The target is the DUF2325 domain-containing protein of Brevibacillus laterosporus.

Target sequence: MNKDVESVELNLEGKHVLIVGNDPNKVHYKEKIESRGGIFLSVDDKDSITSIEACVKKADVVILLLARLGHVLMKQVKKFCKEWNVPFETTFNIGADKITQIVSETVI

Starting minibinder sequence: NFFRYAEAGSPEEKIRLIEEAIRYYEEDPERYRRNERNFRELSEIYRKEKDNPKIVEKLAYYVIEFLLPQ

All structures and binding outcomes described here are computed predictions, and none has been measured.

The first design carries N38V/Y61Q/E65W. In the starting binder, Asn38 grazes target Thr90, Tyr61 lies against target His71 and Met74 and hydrogen-bonds to the His71 backbone, and Glu65 holds target Lys78 through a salt bridge and a backbone hydrogen bond. Here the replacements sharply lower predicted binding, and the starting binder remains the parent sequence. No reliable bound arrangement emerges. Losing an aromatic ring and a charge pair is a plausible cause, but the three effects cannot be separated.

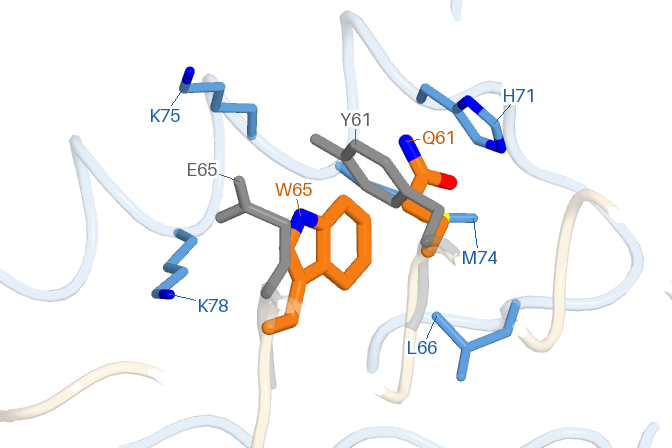
E65W and Y61Q are overlaid on the parent pose near target Leu66, His71, Met74, Lys75 and Lys78, with old side chains gray, new ones orange and target residues blue. The close-ups each come from a single predicted structure, whose polar contacts are dashed; the text follows the consensus of the predictions, so the two can differ.

The next design is E41W/E65D. Binder Glu41 rests on target Thr91 and hydrogen-bonds to Thr91, Asn93 and the Phe92 backbone, while binder Glu65 pairs with target Lys78. Next to the parent sequence, this variant is predicted to bind far worse. Its placement is uncertain. Tryptophan probably cannot replace a carboxylate as a hydrogen-bond acceptor, and the shorter aspartate may reach the lysine less easily.

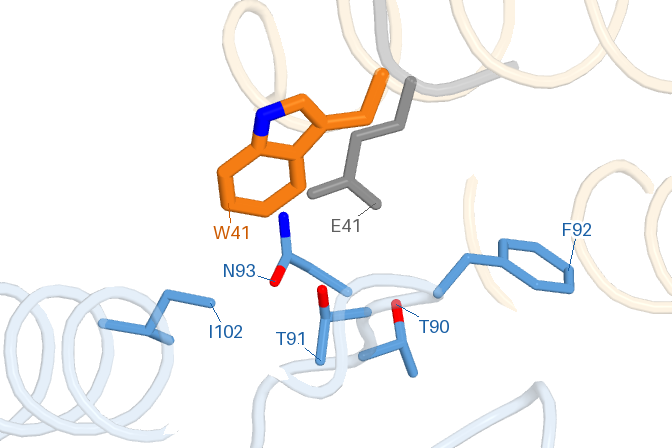
E41W is shown beside target Thr90, Thr91, Phe92 and Asn93.

R37Y replaces an arginine that forms a salt bridge with target Glu89, hydrogen-bonds to the Thr90 backbone and leans on Ile102. When R37Y is applied, contact with the target is expected to weaken greatly. The complex cannot be modelled with confidence. Arginine combines reach, positive charge and hydrogen-bond donors, a combination that this site appears to need and tyrosine cannot supply.

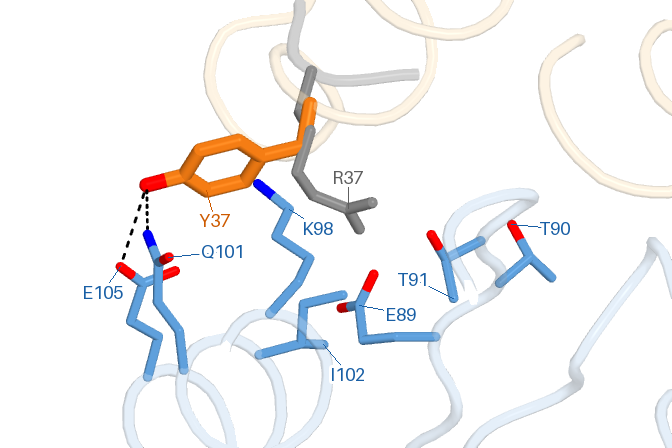
R37Y is shown with target residues including Glu89, Thr90 and Ile102.

F66W enlarges a binder ring that sits among target Leu64, Met74, Lys78, Phe88 and Thr90. Once F66W is in the sequence, predicted affinity is lower. There is no dependable pose to inspect, but the indole may be too bulky for this largely nonpolar pocket.

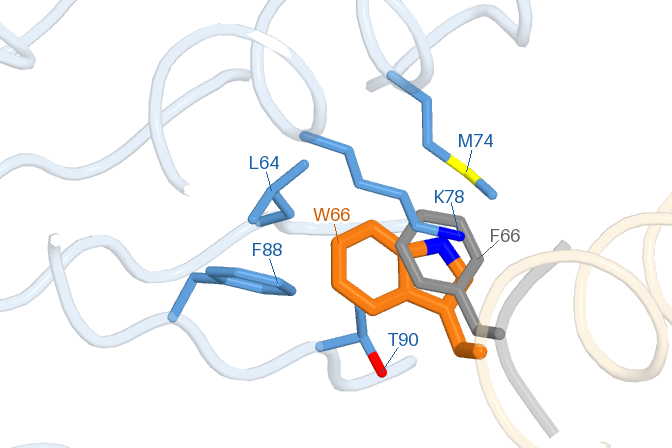
F66W is shown among target Leu64, Met74, Lys78, Phe88 and Thr90.

I45V/I55M alters two binder isoleucines: Ile45 lies against target Phe92, and Ile55 has no lasting contact with the target. The variant yields a predicted gain in affinity and becomes the parent sequence. Val45 keeps the contact with Phe92, and Met55 just reaches the same residue. A smaller branched side chain and a flexible one may fit around the ring more comfortably, although neither can be credited alone.

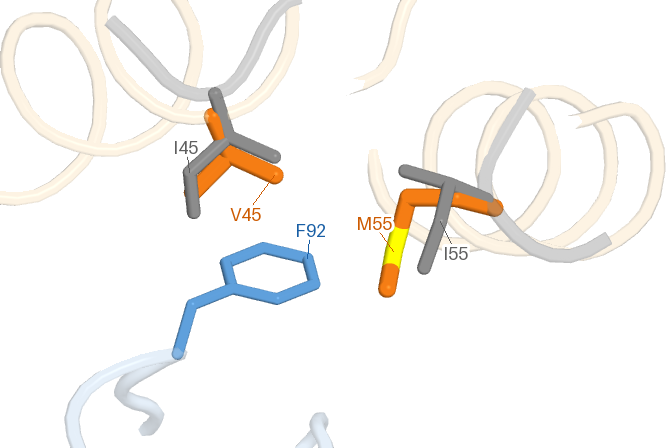
I45V and I55M are shown with target Phe92.

Y61F removes the hydroxyl from the binder tyrosine that covers target His71 and Met74 and bonds to the His71 backbone. Here the replacement keeps predicted binding about steady, and it is not carried forward. Phe61 loses the hydrogen bond but still covers His71 and Met74, and also meets target Lys75. This suggests that the ring matters more than its hydroxyl.

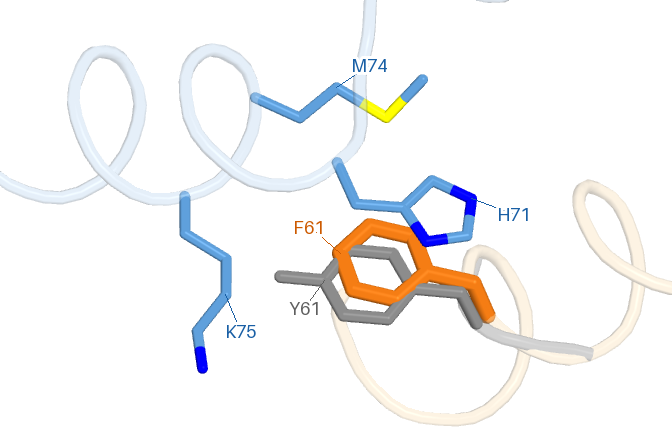
Y61F is shown against target His71, Met74 and Lys75.

In Y5L/N38H/E41D, the binder residues replaced are Tyr5, which has no stable target contact, Asn38, which brushes target Thr90, and Glu41, which bonds to the target segment from Thr91 to Asn93. Compared with the parent sequence, the variant is predicted to bind much more weakly. No trustworthy pose results. Aspartate keeps the charge but is one methylene shorter, so reach may matter at position 41, though the other replacements could also be responsible.

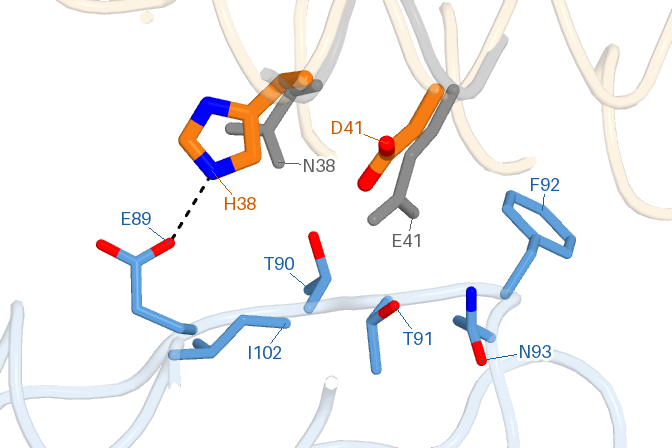
E41D and N38H are shown along target Glu89 to Asn93, with Ile102.

Y61E puts a carboxylate in place of the binder ring that lies over target His71 and Met74. With Y61E applied, the modelled association weakens. Glu61 still touches His71 but loses Met74 and the backbone hydrogen bond, while binder Met55 settles against target Phe92. Since phenylalanine is tolerated without that bond, the loss of nonpolar surface is the likelier cause.

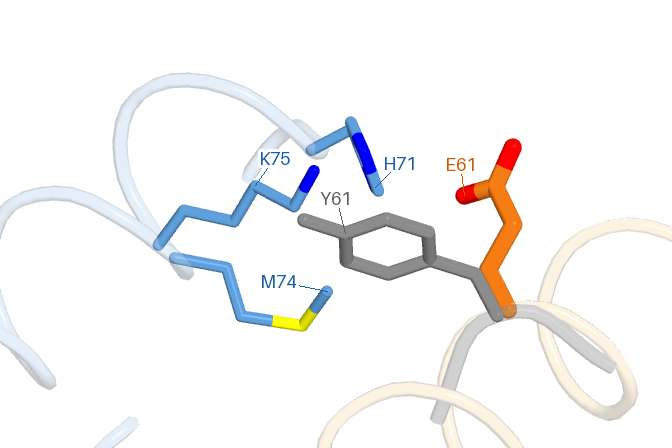
Y61E is shown near target His71, Met74 and Lys75.

E57D shortens a binder glutamate that only skims target His71. Once it is in the sequence, computed affinity is essentially unchanged, and the parent sequence keeps Glu57. Asp57 does form a hydrogen bond to His71. Such a bond may do little more than repay the cost of displacing water.

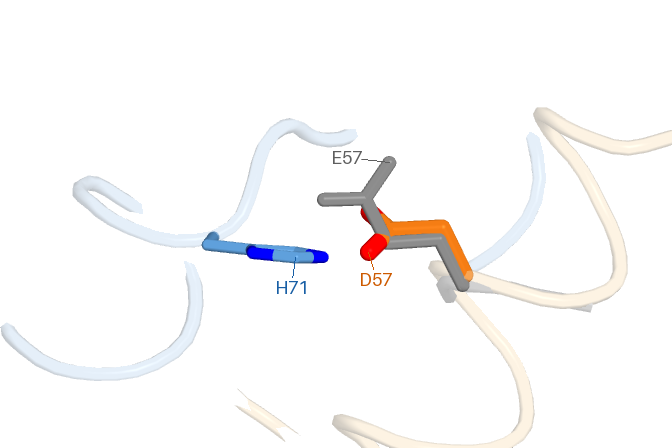
E57D is shown beside target His71.

F2M changes a phenylalanine in the binder's first helix that makes no sustained contact with the target. The variant gives roughly the same predicted affinity as the parent sequence and is not retained. Met2 likewise fails to engage the target, consistent with a position that contributes little to recognition.

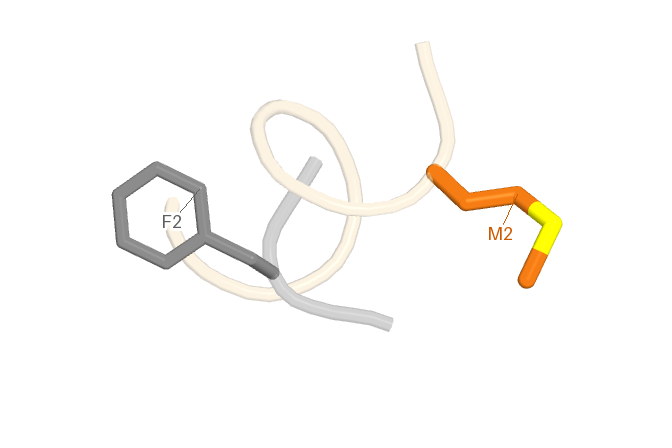
F2M is shown with the old binder overlaid on the new pose and no target residue close enough to draw.

Y5R/Y61F/F66M changes three binder aromatics: Tyr5 away from the contacts, Tyr61 on target His71 and Met74, and Phe66 in the pocket that includes target Leu64 and Phe88. Here the replacements lower predicted binding. Arg5 makes no steady contact, Phe61 sits as it did alone, and Met66 keeps the pocket contacts except Leu64. Binder Lys58 also loses its hydrogen bond to the backbone of target Leu69. Because Y61F alone is neutral, a poorer fit of methionine in the pocket is a reasonable inference, but an effect of Arg5 cannot be excluded.

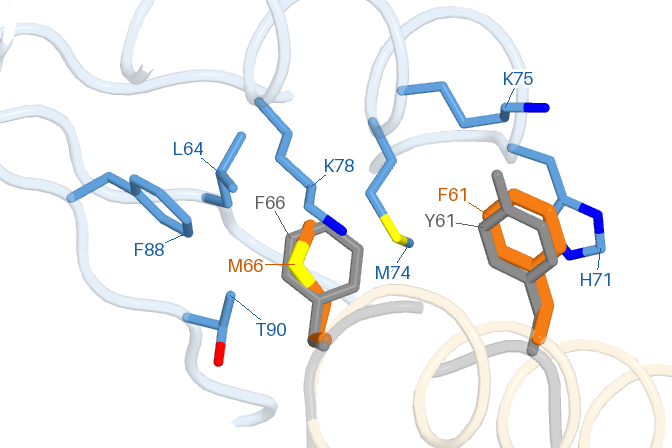
F66M and Y61F are shown with target residues including Leu64, His71, Met74 and Phe88.

F2Y/E41R/Y62F involves the binder's noncontacting Phe2, its hydrogen-bonding Glu41, and Tyr62, which nestles against target Leu66, Thr90 and Phe92 and hydrogen-bonds to Thr90. Next to the parent sequence, the variant binds far worse in the prediction. It has no well-defined position on the target. Arginine puts donors where glutamate offered acceptors, and phenylalanine lacks the tyrosine hydroxyl, so either could disrupt bonding to the target segment from Thr90 to Asn93.

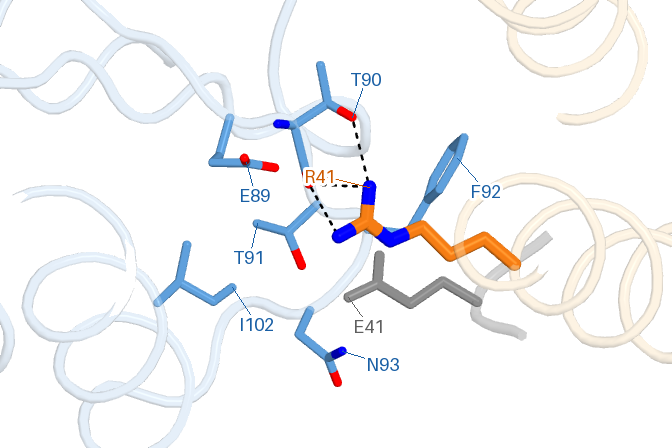
E41R is shown beside target Glu89 to Asn93 and Ile102.

N35L replaces a binder loop asparagine that has no persistent target contact. When N35L is applied, binding is expected to strengthen, and this design becomes the parent sequence. Leu35 also stays out of steady contact, but nearby binder Asn38 gains a hydrogen bond to the backbone of target Thr90. The benefit is probably indirect, perhaps through a loop conformation that seats the third helix better.

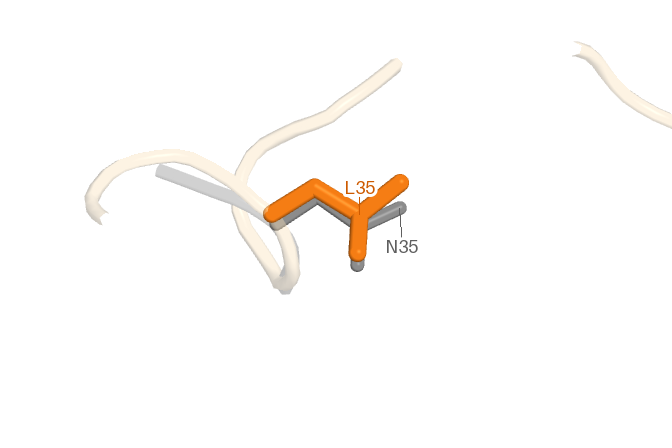
N35L is shown with no target residue within drawing range.

Y61E is now made in the parent sequence containing Leu35, where binder Tyr61 rests on target His71 and Met74 without a hydrogen bond. With glutamate in place, predicted affinity is lower. Glu61 touches and hydrogen-bonds to His71 but leaves Met74. Binder Glu65 picks up contacts with target Met74 and Lys75, and binder Asn38 loses its bond to the target Thr90 backbone. The new contacts apparently do not make up for the missing ring.

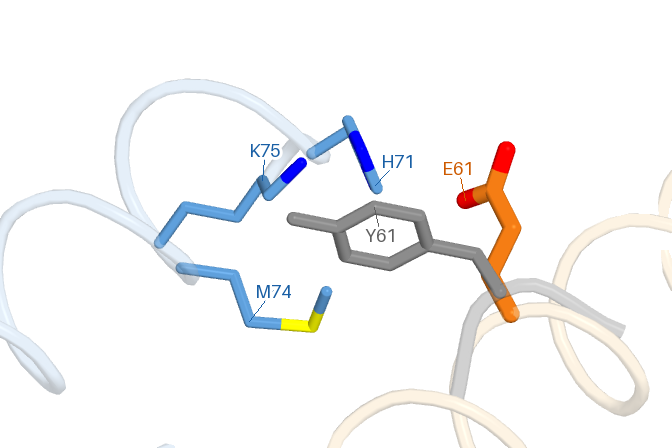
Y61E is shown with target His71, Met74 and Lys75.

I15R/L42V/E57D changes binder Ile15 and Leu42, neither in regular contact with the target, along with Glu57 at the edge of target His71. The variant brings a predicted affinity gain and becomes the parent sequence. Arg15 and Val42 stay off the interface, while Asp57 hydrogen-bonds to His71. Binder Tyr62 gains contact with target Met74, and binder Phe66 loses target Leu64. E57D alone was neutral in an earlier parent sequence, so the contacts do not clearly explain the gain; a subtle shift in helix packing is possible.

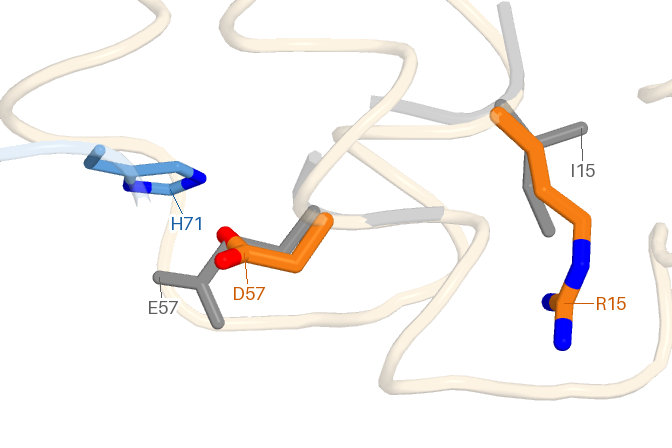
E57D and I15R are shown with target His71.

R37K exchanges one basic side chain for another where binder Arg37 engages target Glu89, the Thr90 backbone and Ile102. Here the replacement greatly lowers predicted binding. Lys37 holds no steady contact, binder Asn38 loses its hydrogen bonds to target Thr90, and binder Glu41 loses its bond to target Thr91. New packing of binder Glu41 and Met55 on target Phe92, and of binder Lys58 on target Ala67, does not compensate. Charge alone seems insufficient: the flat guanidinium group probably bridges Glu89 and the backbone in a way that also steadies neighboring bonds.

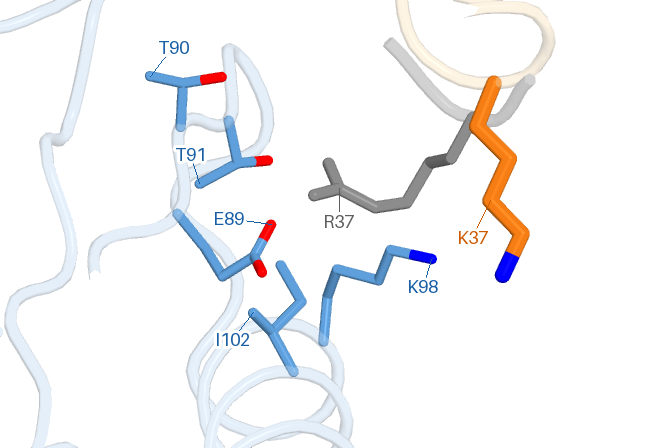
R37K is shown near target Glu89, Thr90, Thr91, Lys98 and Ile102.

R37F/D57Q replaces the same arginine together with the binder aspartate that bonds to target His71. Relative to the parent sequence, the variant is predicted to bind far worse. No credible complex is obtained. The other results at position 37 suggest that losing arginine is enough to account for this, leaving the effect of Gln57 unknown.

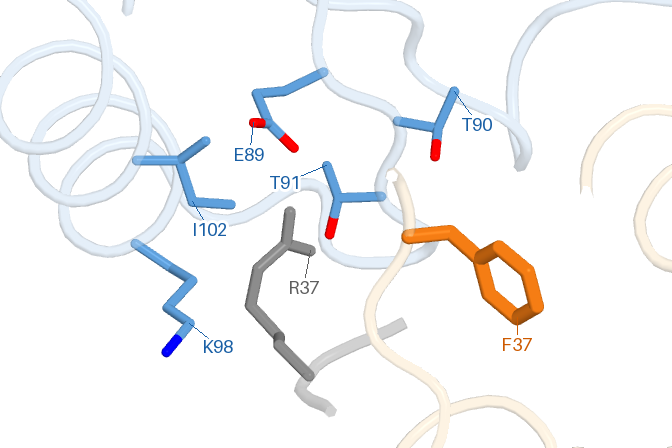
R37F is overlaid on the parent pose beside target Glu89, Thr90, Thr91, Lys98 and Ile102.

The best design overall carries I15R/N35L/L42V/I45V/I55M/E57D. It is predicted to bind far better than the starting binder, and its interface is modelled with confidence.

Final sequence: NFFRYAEAGSPEEKRRLIEEAIRYYEEDPERYRRLERNFREVSEVYRKEKDNPKMVDKLAYYVIEFLLPQ

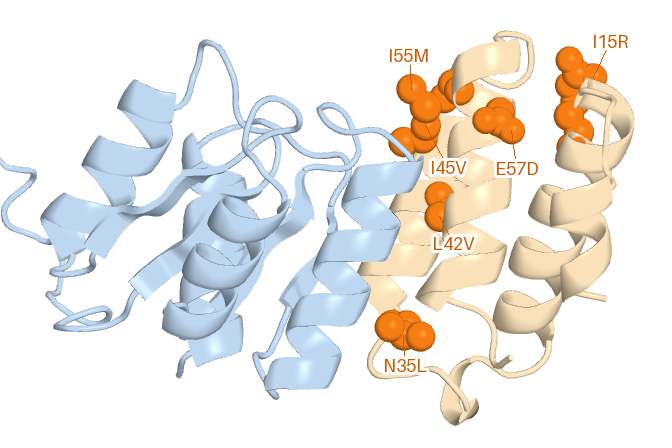
The whole final complex is shown with the target pale blue, the binder pale orange and the side chains that differ from the start as orange spheres.

The predictions favor a binder whose third helix makes precise polar contacts along target Glu89 to Asn93. The clearest preference is for arginine at binder position 37, where both lysine and tyrosine are very costly. Binder Asn38 and Glu41 extend this network. Every design that alters them fares far worse, although always in company with other replacements.

Beside this network, the predictions favor nonpolar cover for target Phe92, supplied by binder Val45, Leu59 and Tyr62, and aromatic rings around target Met74. Binder position 61 accepts tyrosine or phenylalanine, and position 66 does best with phenylalanine among the residues tried. Binder Asp57, Lys58 and Glu65 add polar links to target His71, the Leu66 and Leu69 backbone, and Lys78, respectively, though none is shown to be essential alone.

The changes to avoid, on these predictions, are removing Arg37, disturbing Glu41, putting glutamate at position 61 and enlarging Phe66. The favored designs leave these anchors intact and make their adjustments at the rim of the interface and in the supporting scaffold, such as leucine at loop position 35.